The starting design is an 87-residue minibinder, two helices joined by an acidic loop, that lies along a long helix of a putative bacterial transposase.

Target sequence: MARYSKEQKEAIKKRMMPPENMSIPKLSKETGITVTTLYNWRKELRASGKAAPCDEDRPDSWSSRDKFLIVHETYTMNEEELARYCREKGLYVEQVISWRNSCEEANDGQSLKVRELMHEVSQVKKDHKKLAQELRRKDKALAEAAALLVLRKKVQAIWGENEDD

Starting design: SEEERIFAELLAIEEQIEELFEEALDIFADMFAAIDGIFPGDDDDDDGDDDTDDHADSIRRSIARLREIIQRLKELMEKFRRLLARL

Predicted structure:
């Protein structure tokens, strides 16, 4: 069993990344983790933090697909929204801007076509979500109507009148 | 009675709506699989150029079908609203 949990290791690795940029000697002093261990963790970060070299099926790496999806997802965000998104994802705004520029420079008819498709996908997904919300309201109304019809049938049975049409 | 007939029609509309939502979910799943096919990895050297166009066409067809489903759902929900108001 490793001395440090996955959660502890990932938290410490985040502290070595921008914006915090904690130095290894300082971080070692604060945490009690050896300089050698922190150096090895920083090496892992640099090997995996470069967008191109990771080819494993791990959620902590940024494939070309992931970079493209992030650019598309953030395309319409204002500065505040982008900064918040980057904080939540462990990104730098400069990384996302760099990926945007790389997409635009490599951009030909294929890249423009894909960008337009992803926009349409987003619009259709939004419309579907709105309809799903409307459905919840209508399901509630249907359940209420069903309860009233059951009550009406019971009243009619008590008085012995026309129960069938 | 008329109320029971309206309620039966409401149930039929609800079933149609549920079927269309399930179809839409299946189409979303197929569409995301096609999106993954556009982005097979960082290395594009070993992938054929025609595969990207085929995936883009598949995504385009999925979007068109989803738009049809959404339009039909709007119609069914309006019909549902009108029938419910008669109860």
């Amino acid at each position: 069993m490793a001395r440090y949990s996955k959660e502890q290791k990932e938290a410490i690795k985040k502290r070595m990344m921008p914006p915090e940029n904690m130095s290894i000697p300082k971080l070692s002093k604060e945490t009690g983790i050896t300089v050698t261990t922190l150096y090895n963790w920083r090496k892992e970060l640099r090997a995996s933090g470069k967008a191109a070299p990771c080819d494993e099926d791990r959620p902590d790496s940024w494939s070309s697909r992931d970079k493209f999806l992030i650019v598309h997802e953030t395309y319409t965000m204002n500065e505040e929204e982008l900064a918040r998104y980057c904080r939540e994802k462990g990104l730098y705004v400069e990384q996302v801007i760099s990926w945007r520029n790389s997409c635009e420079e490599a951009n030909d008819g294929q890249s423009l076509k894909v960008r337009e498709l992803m926009h349409e996908v987003s619009q259709v997904k939004k419309d579907h979500k709105k309809l799903a919300q409307e459905l919840r309201r209508k399901d509630k109304a249907l359940a209420e109507a069903a309860a009233l019809l059951v009550l009406r049938k019971k009243v009619q049975a008590i008085w012995g009148e026309n129960e069938d049409d | 009675s008329e109320e029971e007939r309206i309620f039966a029609e409401l149930l039929a509309i609800e079933e149609q709506i549920e079927e269309l939502f399930e179809e839409a979910l299946d189409i979303f799943a197929d569409m995301f699989a096609a999106i993954d096919g556009i982005f097979p990895g960082d290395d594009d050297d070993d992938d054929g150029d025609d595969d990207t166009d085929d995936h883009a066409d598949s995504i385009r067809r999925s979007i068109a079908r989803l738009r049809e489903i959404i339009q039909r759902l709007k119609e069914l929900m309006e019909k549902f609203r009108r029938l419910l108001a008669r109860l």

Hydrophobic binder residues, including F7, F21, F28, I35, I63 and M77, cover a strip of the target running from V114 to L149. Salt bridges join binder E3, E4 and R67 to target R152, K153 and E120. All structures and outcomes described here are model predictions, plausible but untested by experiment.

The first variant is S1D, at the binder's N-terminus, where serine grazes target D165. It ranks about level with the start and is not kept. The aspartate finds no lasting contact, so this position seems to matter little.

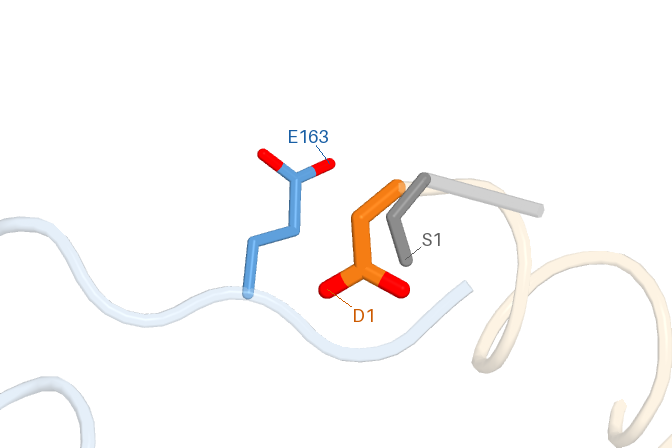
S1D near target E163, with the old side chain gray, the new one orange and the target blue. Here and below, any dashes link polar atoms that lie close in one sampled model; the discussion ignores those that don't recur across predictions.

R5T+I63A changes an arginine that brushes target D165 and an isoleucine that rests against target E120 and V121. The pair ranks worse than the start, and the model cannot place it reliably. Shortening I63 plausibly leaves a gap in the interface, though R5T may contribute.

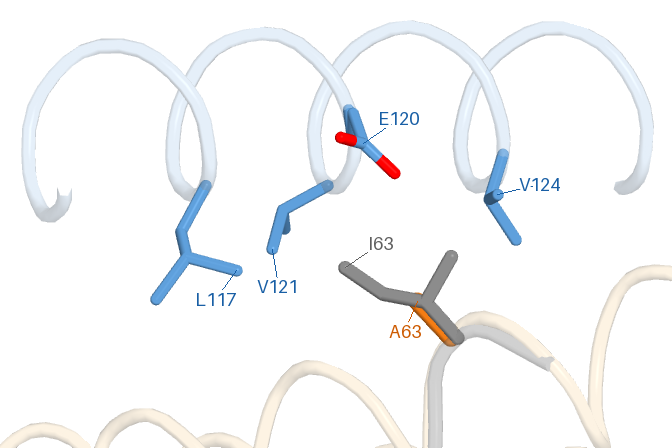
I63A beside target L117, E120, V121 and V124.

In E3K+E4M+F28A+T52A, the two glutamates pair with target R152 and K153, F28 covers target V124, K125 and H128, and T52 just reaches target Q110. Predicted affinity is lower, and the binding position becomes uncertain. A lysine facing positive charges, the loss of both acids and the removal of a ring are all possible causes.

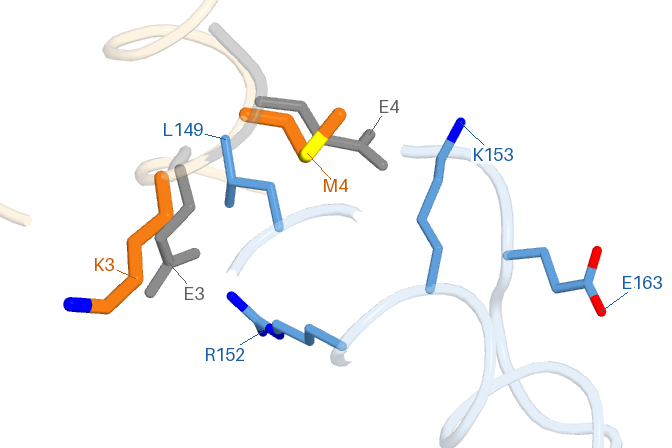
E3K+E4M near target L149, R152 and K153.

E14A+R60Y replaces two residues that sit near like charges: E14 by target D139, and R60 by target K113. E14 also leans on target L142. This variant scores below the start and has no dependable placement. Any relief from repulsion appears to be outweighed, perhaps by lost packing or an ill-fitting tyrosine.

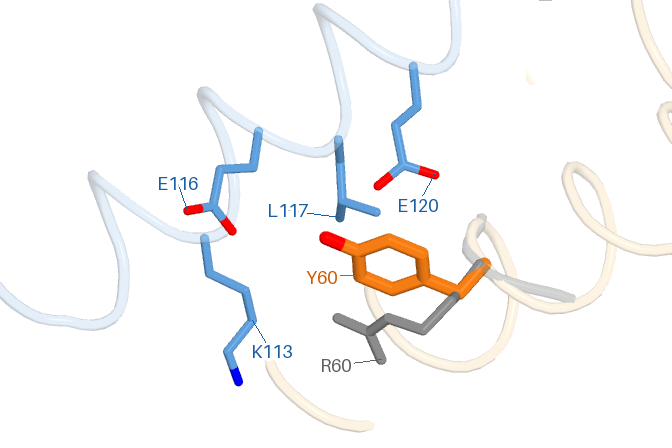
R60Y among target K113, E116, L117 and E120.

A56M lengthens a second-helix alanine that only skims target K113 and L117. The edit is predicted to strengthen binding and is carried forward. Methionine packs against target K113, V114 and L117, probably because its flexible, nonpolar chain fills space that alanine leaves open. The binder shifts, giving up the salt bridge from D36 to target R65 and the contact of F39 with target F68.

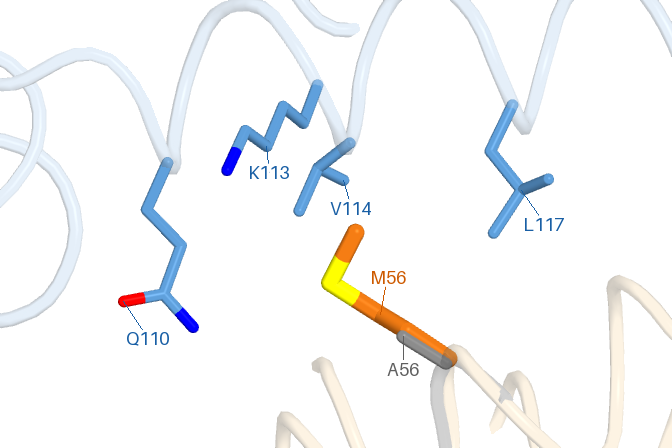
A56M with target Q110, K113, V114 and L117.

L11A+A29Y trims a leucine now resting on target L142 and enlarges an alanine with no regular partner. It ranks worse than the best design so far. A11 loses its contact, while in a shifted pose binder Y29 and L25 reach target Y39, outside the long helix, and binder F39 regains target F68. These additions apparently fail to make up for the lost leucine, or else draw the binder into a poorer position.

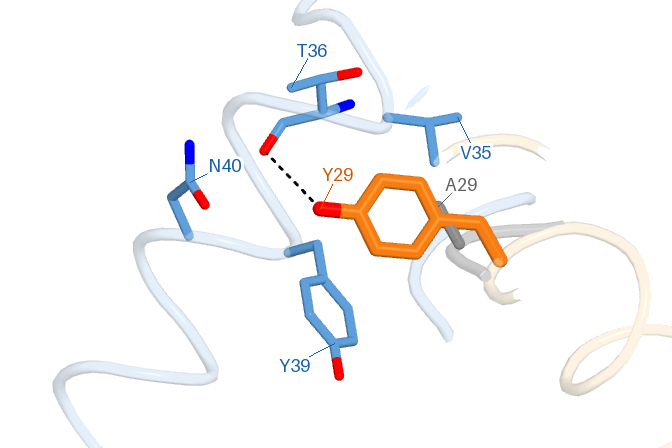
A29Y near target V35, T36, Y39 and N40.

Next is F28G+F32L+A33P+L84M. F28 lies on target V124, K125 and H128, and F32 on target V121; A33 has no steady partner, and L84 grazes target A141 and A145. The variant scores far below the best design so far, with no trustworthy pose. Besides the loss of two rings, glycine and proline are likely to destabilize the first helix.

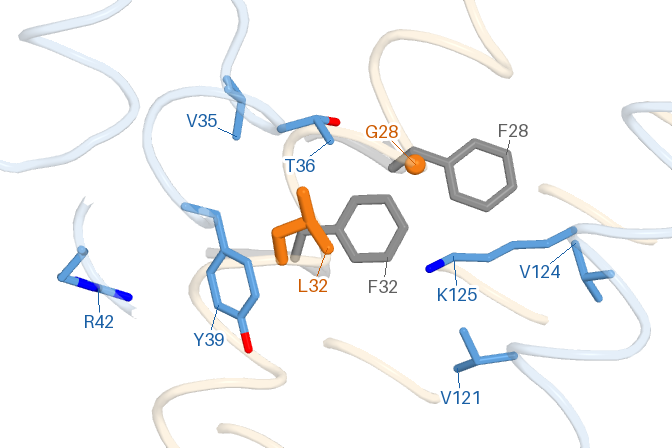
F28G+F32L with target Y39, V121, V124 and K125.

F21S+D47Y replaces a phenylalanine set against target H128, L131, A132 and L135, along with a loop aspartate that has no consistent contact. Predicted affinity is higher, and both edits join A56M. S21 only brushes target L135, and Y47 finds no partner. As the binder shifts, E18 moves away from the like-charged target D139, and M77 leaves target L131. Removing the ring may let the helices settle differently, but the contacts do not clearly explain the gain.

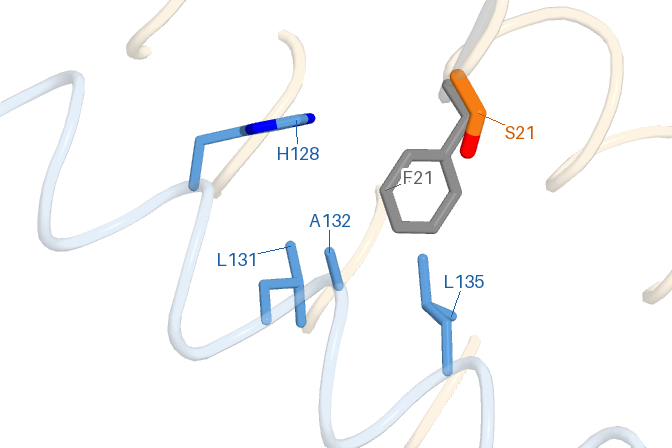
F21S facing target H128, L131, A132 and L135.

T52I alters a threonine in glancing contact with target Q110. The ranking is essentially unchanged, so threonine stays. Isoleucine does pack on Q110 as the pose moves, but a nonpolar contact with this polar edge residue seems to be worth little.

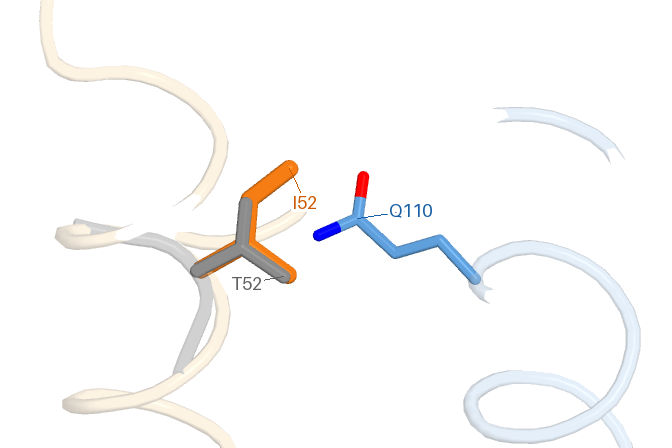
T52I next to target Q110.

In I35Q+D36G+F39K+M77F, I35 touches target F68, M118 and V121, D36 touches target R65, F39 touches target F68, and M77 touches target E134, L135 and K138. The set is predicted to diminish binding greatly, and its placement is unresolved. Putting glutamine and lysine where hydrophobic residues meet the target is a likely cause, although no edit is tested alone.

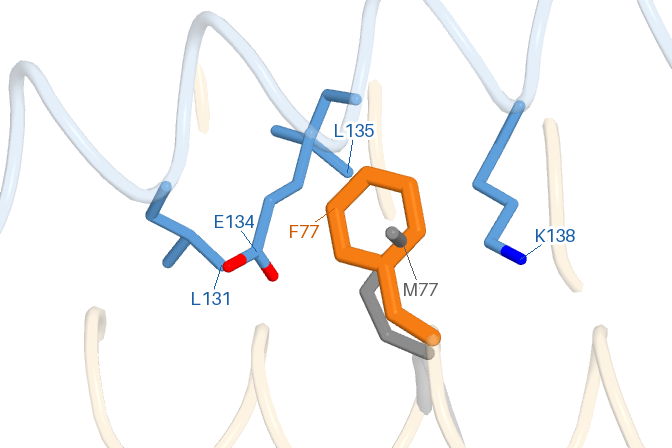
M77F with target L131, E134, L135 and K138.

F7W+E14V+M56Y+I63W changes four packing residues. F7 sits on target L142, A145, A146 and L149, E14 on target L142 near D139, M56 on target K113, V114 and L117, and I63 on target E120 and V121. The result ranks far worse, and the model settles on no clear arrangement. Three bulkier aromatics may be more than the closely packed helices can accommodate.

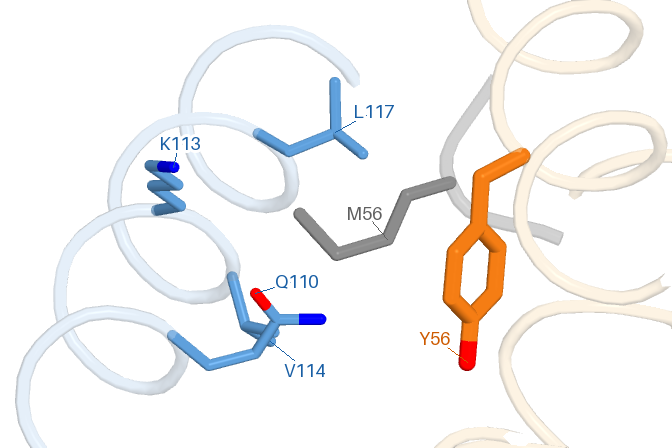
M56Y beside target Q110, K113, V114 and L117.

I17F+D36N+D53L+F80L involves I17 on target L135, D36 on target R65, D53 with its hydrogen bond to target Q110, and F80 on target K138 and L142. Predicted affinity is much lower. F17 spreads over target L131, A132 and L135, and N36 keeps its contact, but L53 loses the hydrogen bond and L80 no longer reaches L142.

The shifted binder gains links elsewhere, including S21 to target H128 and R81 to target E134. However, binder E14, F32 and I35 lose their packing on target L142, K125 and M118, respectively. The larger ring at position 17 may pry the binder away from the rest of the strip.

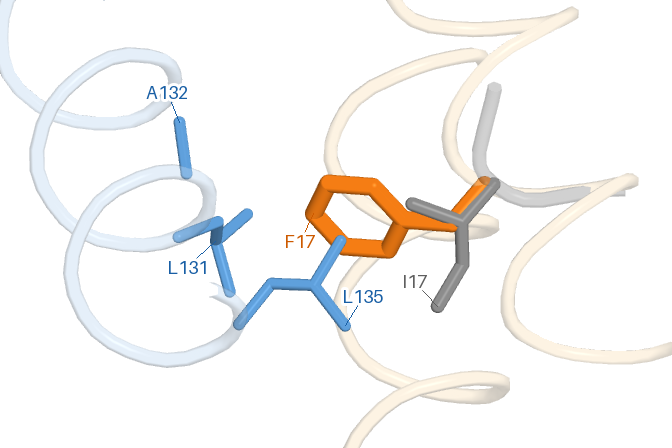
I17F against target L131, A132 and L135.

E14N+D49R+I70A+M77F acts on both helices. E14 touches target L142 near D139, D49 has no stable contact, I70 meets target D127, H128 and L131, and M77 meets target E134, L135 and K138. This variant scores above the best design so far, and all four edits are kept.

N14 hydrogen-bonds to target K138 and still packs on L142, without a negative charge beside D139. F77 adds target L131 to the old contacts, A70 keeps only target H128, and R49 grazes target Q110. Binder E18 gains a salt bridge to target K138, though it again lies near D139, and L66 gains a backbone hydrogen bond to target H128. Binder L10 and I17 lose their packing.

Asparagine may succeed by offering a neutral hydrogen-bonding group, which alanine and valine lack, but no edit can claim the gain alone. M77F also appeared in a much poorer variant, so its neighbors in the set evidently matter.

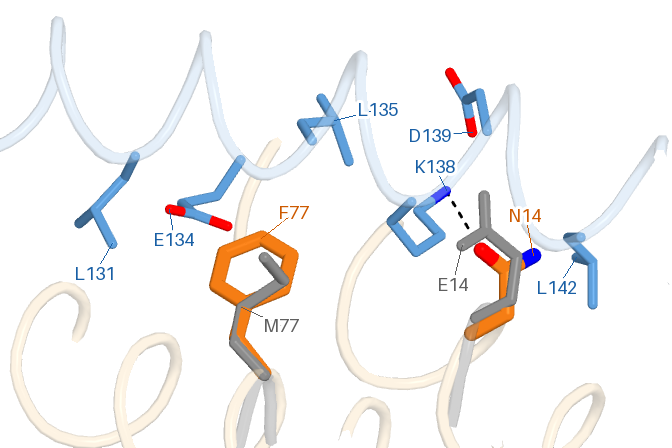
E14N+M77F with target L131, E134, L135, K138, D139 and L142.

A33D+L66V changes an alanine without a steady contact and a leucine that packs on target V124 and H128, with a backbone hydrogen bond to the latter. The pair is predicted to weaken binding. V66 retains those contacts and D33 makes none, while binder I69 loses target H128 and E3 adds packing on target R152. Both new residues favor helices less than the old ones, which may explain what the contacts barely do.

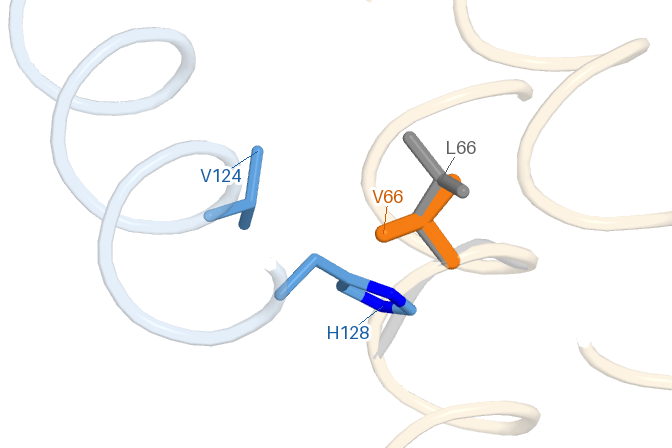
L66V with target V124 and H128.

E18T+D45G removes a glutamate that bridges to target K138 while lying near D139, plus a loop aspartate with no fixed partner. Predicted affinity hardly moves, and neither edit is adopted. The pose shifts, and neither new residue holds a contact. The attraction and repulsion at position 18 may roughly cancel.

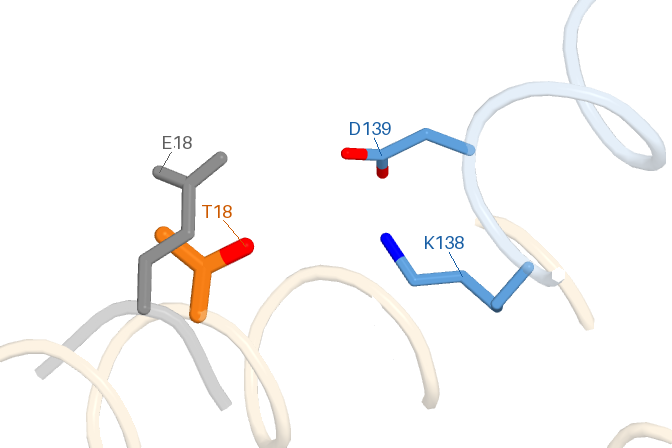
E18T near target K138 and D139.

The best design overall carries E14N+F21S+D47Y+D49R+A56M+I70A+M77F. It ranks far better than the start, with a confidently predicted interface.

Final design: SEEERIFAELLAINEQIEELSEEALDIFADMFAAIDGIFPGDDDDDYGRDDTDDHMDSIRRSIARLREIAQRLKELFEKFRRLLARL

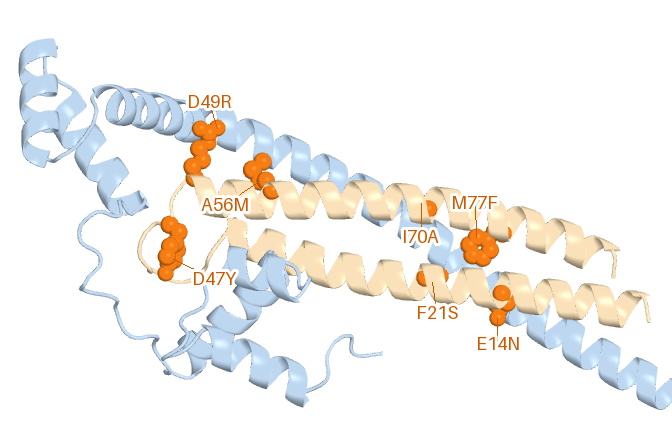
The final complex, with the target pale blue, the binder pale orange and the changed side chains as orange spheres.

The predictions favor a binder that covers the length of the target's helical strip with well-sized hydrophobic side chains. The clearest evidence is for methionine at binder position 56, against target K113, V114 and L117. M31, I35, I59 and I63 continue that cover over target L117 to V121, and F28 and L66 meet target V124 and H128. L73 and F77 cover target L131, while F7, L11 and F80 gather around target L142.

Polar residues complete the modelled fit: a neutral amide at position 14 for target K138, acids at 3 and 4 for target R152 and K153, and arginines at 67 and 81 for target E120 and E134. Small residues are tolerated at binder positions 21 and 70, near target H128, so more contact is not always better. Judging from combined edits, the predictions disfavor shrinking L11, F28, I63 or F80, making I35 and F39 polar, crowding the interface with larger aromatics, and placing glycine or proline within the helices.